Designing a minibinder against bacterial thioredoxin

The target is a bacterial thioredoxin, a small protein that reduces disulfide bonds in other proteins.

Target sequence: MIIELTKENFDREVLDARIPAMVDFWAAWCGPCRMIMSIIDELSVEYEGRVKIGKLNVDENRDIAIKYEIMSIPTLKFFKEGKVVDEIVGLVSKDVLKKKLEGMIGV

Starting sequence of the 73-residue minibinder: SQDERDVRFYRRLIEKLKARIESLRQLIEAIAGDDGARARLRHAIGHYRQNRVILADTQRLLREAEARVAAAQ

Folding the sequences together gives this model.
Amino acid sequence: MIIELTKENFDREVLDARIPAMVDFWAAWCGPCRMIMSIIDELSVEYEGRVKIGKLNVDENRDIAIKYEIMSIPTLKFFKEGKVVDEIVGLVSKDVLKKKLEGMIGV
Amino acid sequence: SQDERDVRFYRRLIEKLKARIESLRQLIEAIAGDDGARARLRHAIGHYRQNRVILADTQRLLREAEARVAAAQ
Repeated sequence: MIIELTKENFDREVLDARIPAMVDFWAAWCGPCRMIMSIIDELSVEYEGRVKIGKLNVDENRDIAIKYEIMSIPTLKFFKEGKVVDEIVGLVSKDVLKKKLEGMIGV
Repeated sequence: SQDERDVRFYRRLIEKLKARIESLRQLIEAIAGDDGARARLRHAIGHYRQNRVILADTQRLLREAEARVAAAQ
């Protein structure tokens, strides 16, 4: 399941996670964000227990959007051991996302 | 100090936001008269508005960090 991230749970769910995390930064006015959400829903099932997958509304969590310098959406940020290790700005295919996730899990 | 690092971070982010906002303004002007670009226009306006809100918040955070630096002297 996709985790609803807010300023109240971001550190616990993402920064303190023992497994890698992917965070989808979105807003209601962003049409392409809806297309990415569908893909992320599928991946959240496929990667359950191996990657934490969350979403964060940038209009409702401006301090986090500032901290991570979100100036364009959709943006996907990839976290490992509490640090950003990769990002994708804009639309992306499921295959590209799977490759990123496998690389993050990978040996 | 952390406050001094925050001041530098916010100042750098503000310059990036100003550049982004100007780029979005130019894009909006370039596509505003093109009915075939309505979805692009709505998306660009959304980003423009969001980045202006973030700029205002970042400027406030900068002022607060600067005040903390001054108070620690």

The site on thioredoxin takes in Trp29 to Pro32, the loop residues Val58 and Asp59, a helix bearing Arg62, Ala65, Ile66 and Lys67, and a loop from Glu69 to Pro74. The binder meets it with its first and second helices. Every structure here is a model, and each effect on binding comes from a calculation rather than an experiment. Each mutant is made from, and compared with, the best design so far, called the working design.

What does V53I, in the binder's second helix, do to binding?

Prediction: The mutant is expected to be a much stronger binder. Val53 rests against the target's Arg62, and so does Ile53. The extra carbon may cover the hydrocarbon stem of the arginine better, though the contacts alone do not explain so large a gain. V53I enters the working design.

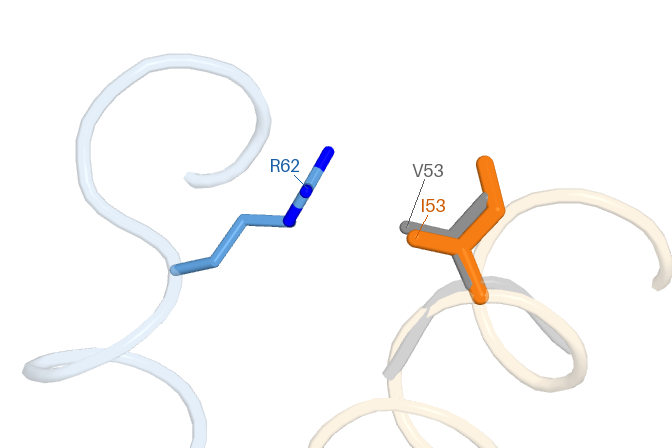
V53I beside the target's Arg62, with the old side chain in gray, the new one in orange and the target in blue. These views use one predicted model apiece and draw its polar contacts as dashes; the discussion ignores those that don't recur across predictions.

How does K16L+R20L, which puts two leucines in the first helix, fare?

Prediction: Predicted affinity falls sharply. The binder's Lys16 forms a salt bridge with the target's Glu69, while Arg20 hydrogen-bonds to the target's Ser72 and the backbone of Met71. Both also lean on Met71. Leucine side chains can supply none of these polar bonds, a plausible cause, but the mutant cannot be placed reliably on the target.

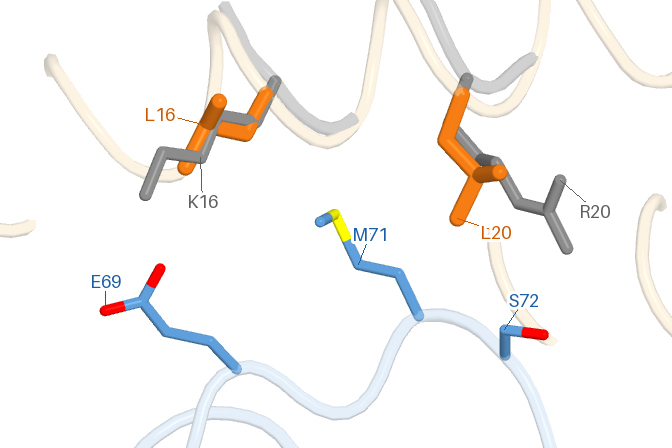
K16L+R20L laid onto the earlier pose, near the target's Glu69, Met71 and Ser72.

What about K16H on its own?

Prediction: This is expected to hurt greatly. How the mutant would sit is again uncertain. Histidine is shorter than lysine and mostly uncharged, so it probably cannot sustain the salt bridge to the target's Glu69. The binder's Lys16 appears to matter even with Arg20 intact.

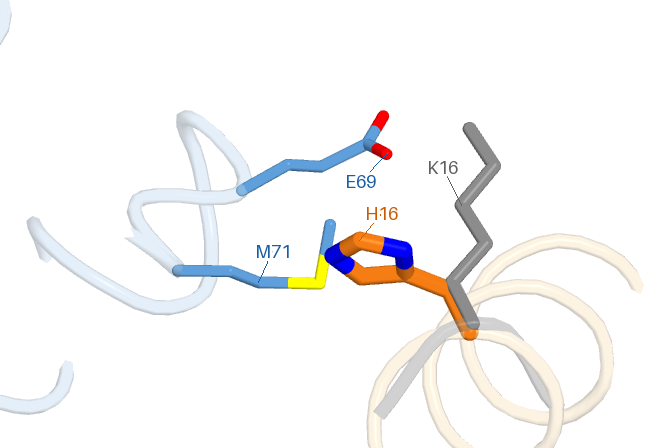
K16H laid onto the earlier pose, with the target's Glu69 and Met71.

What follows from L13Q, a turn earlier on the same helix?

Prediction: A much weaker binder is expected. Leu13 lies against the target's Ile66 and Glu69, whereas Gln13 keeps only Glu69. Elsewhere, the binder's Asn51 and Leu61 lose their packing against the target's Met71 and Ile66, respectively. A polar amide seems a poor partner for the hydrophobic Ile66.

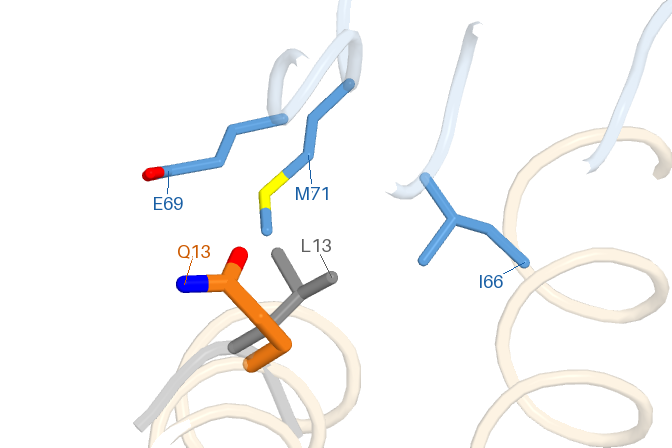
L13Q with the target's Ile66, Glu69 and Met71.

Does L61H, late in the second helix, help or hurt?

Prediction: It is expected to hurt a great deal. Leu61 touches the target's Ile66, but the mutant yields no trustworthy bound arrangement in which to examine His61. The rigid, polar ring may fit badly here, and the working design keeps its leucine.

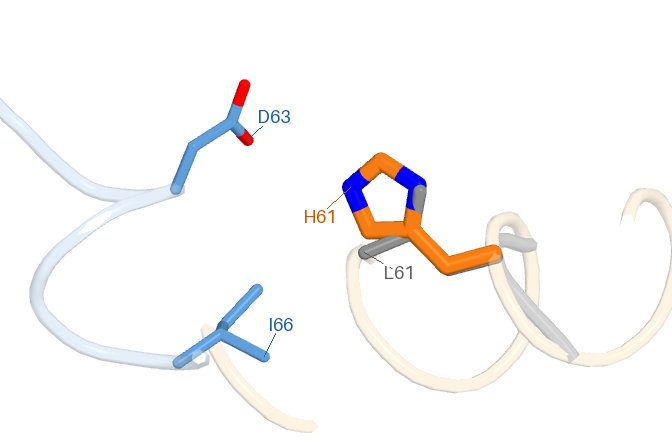
L61H laid onto the earlier pose, near the target's Asp63 and Ile66.

What happens with H47N+R60Q, both in the second helix?

Prediction: Predicted affinity rises. His47 touches the target's Trp29, Ser72 and Ile73 and hydrogen-bonds to the Ile73 backbone. The smaller Asn47 retains the Trp29 contact and the hydrogen bond, perhaps with less crowding. Binder position 60 makes no lasting contact as either arginine or glutamine. Neither change can be credited alone, and both are carried forward.

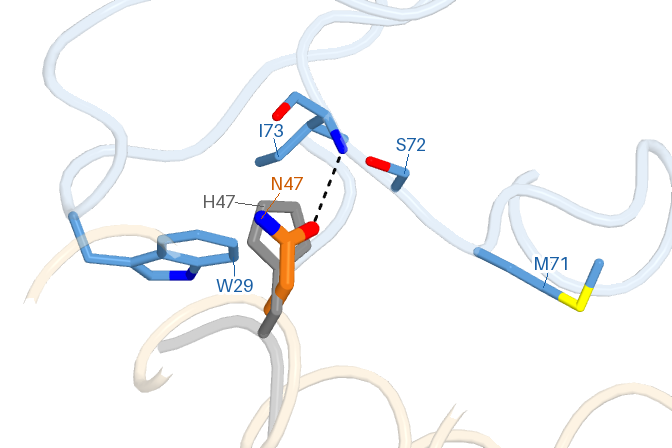
H47N among the target's Trp29, Met71, Ser72 and Ile73.

And if two neighbors on that helix change together, as in G46T+N47K?

Prediction: Predicted affinity drops steeply. The binder's Gly46 only grazes the target's Trp29, while Asn47 meets that ring and bonds to the target's Ile73 backbone. Threonine adds bulk, and lysine adds length and charge. Either might disturb the fit, but without a dependable model of the complex the cause stays open.

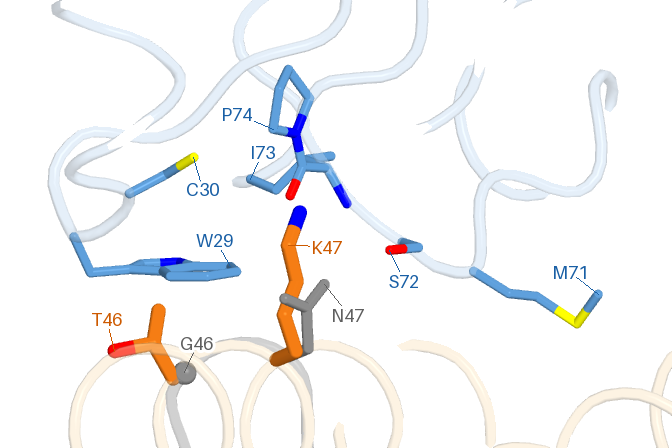
G46T+N47K laid onto the earlier pose, near the target's Trp29, Cys30 and Met71 to Pro74.

What does Q50Y do in the middle of the second helix?

Prediction: Predicted affinity rises sharply. In the working design, Gln50 touches only the target's Trp29. Tyr50 keeps that contact, reaches the target's Val58, Ile70 and Ile73, and hydrogen-bonds to the Ile70 backbone. Tyrosine seems to suit this spot by offering both a ring for hydrophobic neighbors and a hydroxyl for the backbone. Although the binder's Phe9 loses a contact with the target's Ile66, Q50Y joins the working design.

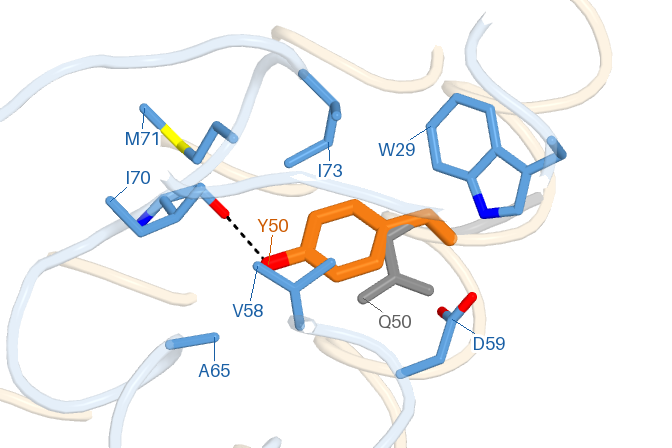
Q50Y with target residues including Trp29, Val58, Ile70 and Ile73.

How does L13Q fare in this updated design?

Prediction: The mutant is expected to be a weaker binder. Once more, glutamine holds on to the target's Glu69 but gives up the contact that leucine makes with Ile66. Seeing the same loss in two backgrounds supports the idea that this hydrophobic contact matters.

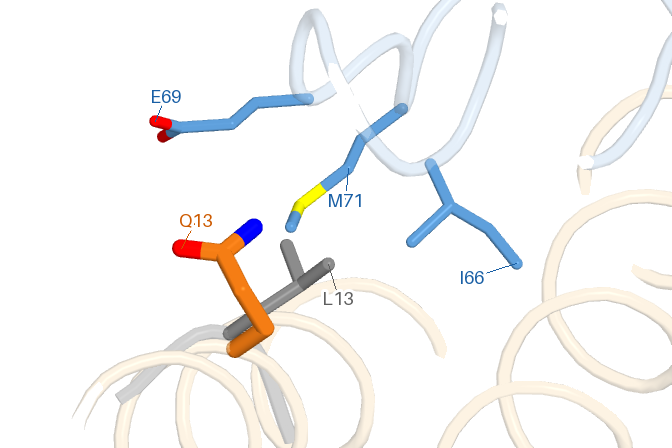
L13Q in the updated design, with the target's Ile66, Glu69 and Met71.

What comes of F9Y+Y50M, one change in each contacting helix?

Prediction: Predicted affinity falls. Phe9 rests on the target's Lys67 and Glu69; Tyr9 keeps Glu69 and hydrogen-bonds to the backbone of Ile66 and Lys67. Met50 retains the target's Trp29, Val58 and Ile73 and adds Met71 and Ser72, but loses both the packing and the hydrogen bond at Ile70. The binder's Ile54 also parts from the target's Arg62. The losses apparently outweigh the gains, though the two changes cannot be judged separately.

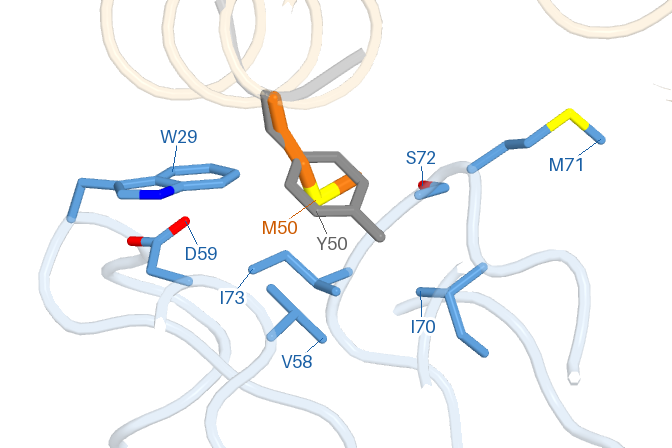
Y50M with the target's Trp29, Val58, Asp59 and Ile70 to Ile73.

Is L13M+I54P, also spanning both helices, a gain or a loss?

Prediction: A large loss of affinity is predicted. The binder's Leu13 contacts the target's Ile66 and Glu69, and Ile54 contacts the target's Arg62 and Ile66. The mutant's placement is too uncertain to describe. Proline lacks the backbone hydrogen that helical bonding needs, making it the likelier cause, although Met13 may contribute.

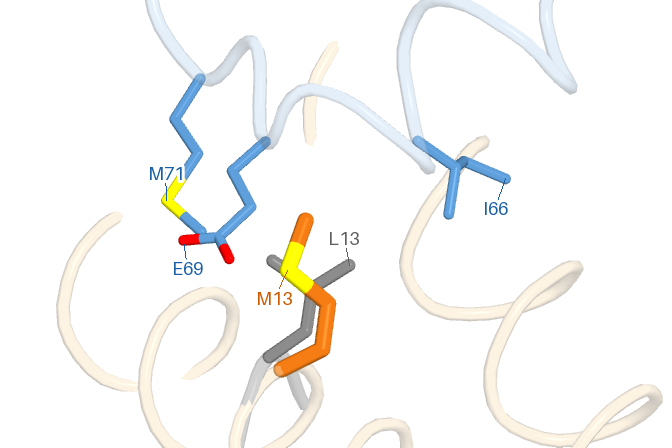
L13M with the target's Ile66, Glu69 and Met71.

What if the only change is Y50R?

Prediction: The mutant is expected to be a far weaker binder. Like tyrosine, Arg50 touches the target's Trp29, Val58 and Ile70 and bonds to the Ile70 backbone, but it misses Ile73. The hydrogen bond is evidently not enough. Holding a flexible, charged side chain among hydrophobic residues is probably costly.

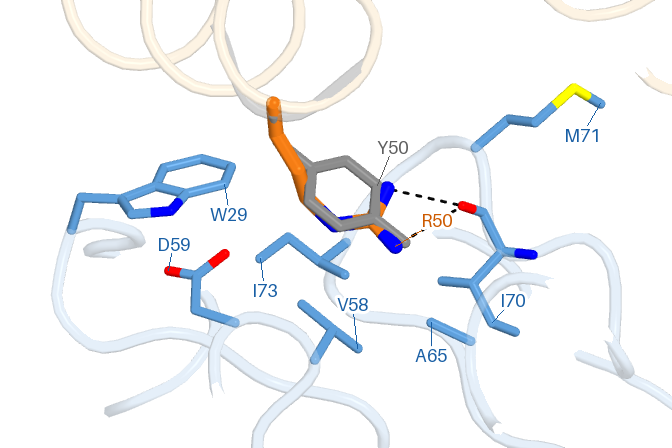
Y50R with target residues including Trp29, Val58, Ile70 and Ile73.

How does the design respond to L13I+Y50W?

Prediction: The pair is expected to hurt severely. Ile13 keeps the target's Glu69 but trades Ile66 for Met71. Trp50 still meets the target's Trp29, Val58 and Ile70, adds Ala65 and Met71, and loses Ile73. Its hydrogen bond goes to Asp59 instead of the Ile70 backbone. Either change could be responsible, suggesting that shape matters even between chemically similar residues.

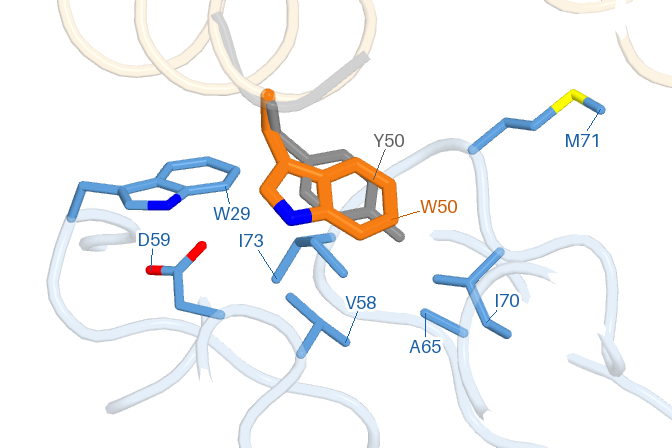
Y50W with target residues including Trp29, Asp59, Ala65, Ile70 and Met71.

What is the effect of L17D+H43F, in the first and second helices respectively?

Prediction: Predicted affinity falls a long way. Leu17 sits against the target's Met71, which Asp17 scarcely reaches. Phe43 keeps the histidine's contacts with the target's Cys30 and Pro32 and adds Trp29, but cannot make its hydrogen bond to the Ile73 backbone. The binder's Asn47 also loses its bond to Ile73, and Tyr50 its packing there, while Leu13 picks up the target's Met71. Both a charge beside Met71 and a looser hold on Ile73 may contribute.

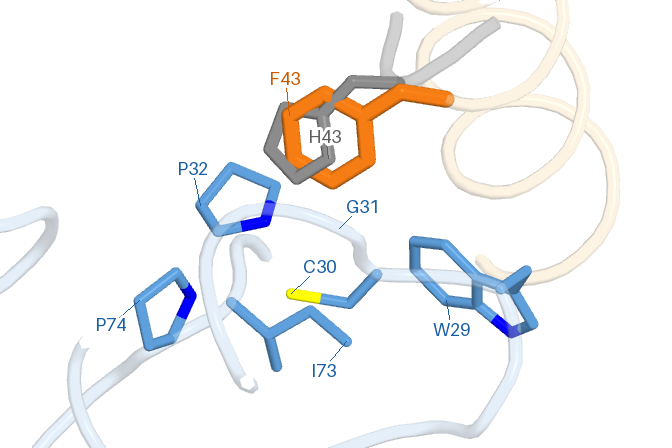
H43F with the target's Trp29 to Pro32, Ile73 and Pro74.

What does lengthening a second-helix side chain with N47Q do?

Prediction: Predicted affinity stays about the same. Like asparagine, Gln47 touches the target's Trp29 and bonds to the Ile73 backbone, so either amide seems to serve. It gains the target's Ser72, while the binder's Tyr50 loses contact with Ile73. The working design keeps Asn47.

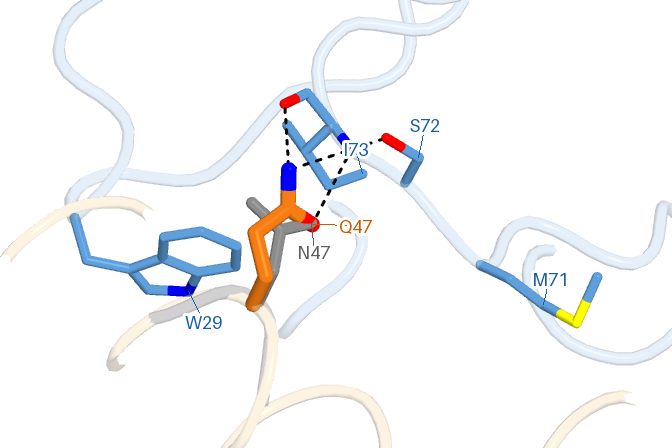
N47Q with the target's Trp29, Met71, Ser72 and Ile73.

And L61Q, farther along that helix?

Prediction: Binding is expected to be essentially unchanged. Gln61 gives up leucine's contact with the target's Ile66 and finds no stable partner, while the binder's Phe9 now touches Ile66, perhaps compensating. The earlier result for L61H may therefore reflect histidine itself, or the different background, more than the absence of leucine. Leu61 stays.

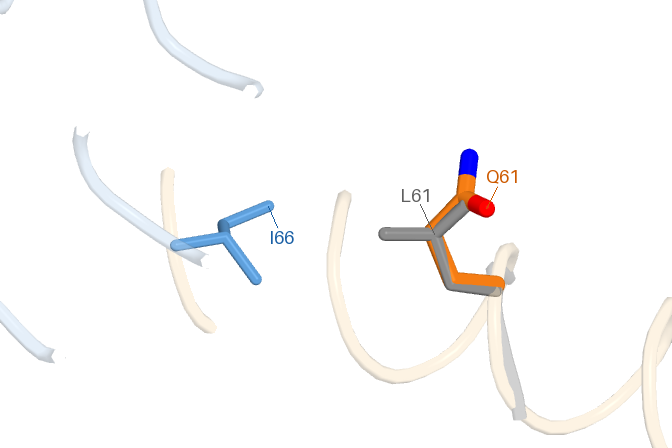
L61Q beside the target's Ile66.

The best design overall is V53I+H47N+R60Q+Q50Y. It is expected to be a much stronger binder than the starting design, and its interface is modelled with confidence.

Final sequence: SQDERDVRFYRRLIEKLKARIESLRQLIEAIAGDDGARARLRHAIGNYRYNRIILADTQQLLREAEARVAAAQ

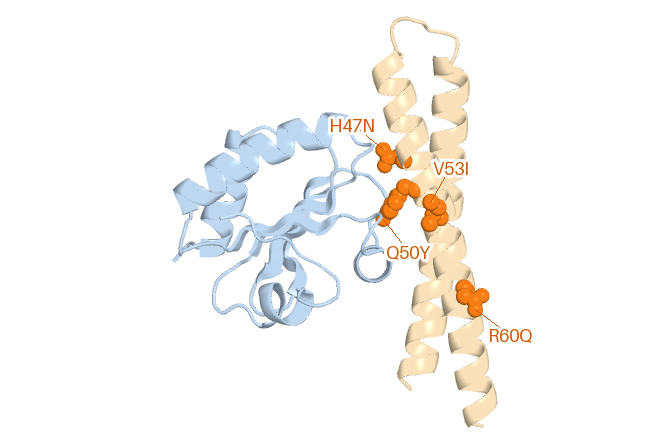
The final complex, with the target in pale blue, the binder in pale orange and side chains that differ from the start as orange spheres.

On the binder's second helix, the predictions favor tyrosine at position 50, nestled among the target's Trp29, Val58, Ile70 and Ile73 and bonded to the Ile70 backbone. His43, an amide at 47 and Asn51 add hydrogen bonds to the same target loop, at Ile73 and Met71. Isoleucine is favored over valine at 53, against the target's Arg62. That arginine also meets the binder's Ile54 and forms a salt bridge with Asp57, although Asp57 and Asn51 are never varied.

On the first helix, the predictions favor keeping Leu13 against the target's Ile66 and a positively charged Lys16 opposite its Glu69. The binder's Leu17 and Arg20 also look worth keeping, though the evidence comes from paired changes.

The predictions weigh against glutamine at binder position 13, histidine at 16 or 61, and arginine at 50, even though 61 tolerates glutamine. Less certainly, they discourage proline within the second helix, a negative charge beside the target's Met71, and changes that gain new contacts at the price of hydrogen bonds to the backbone of the target's loop.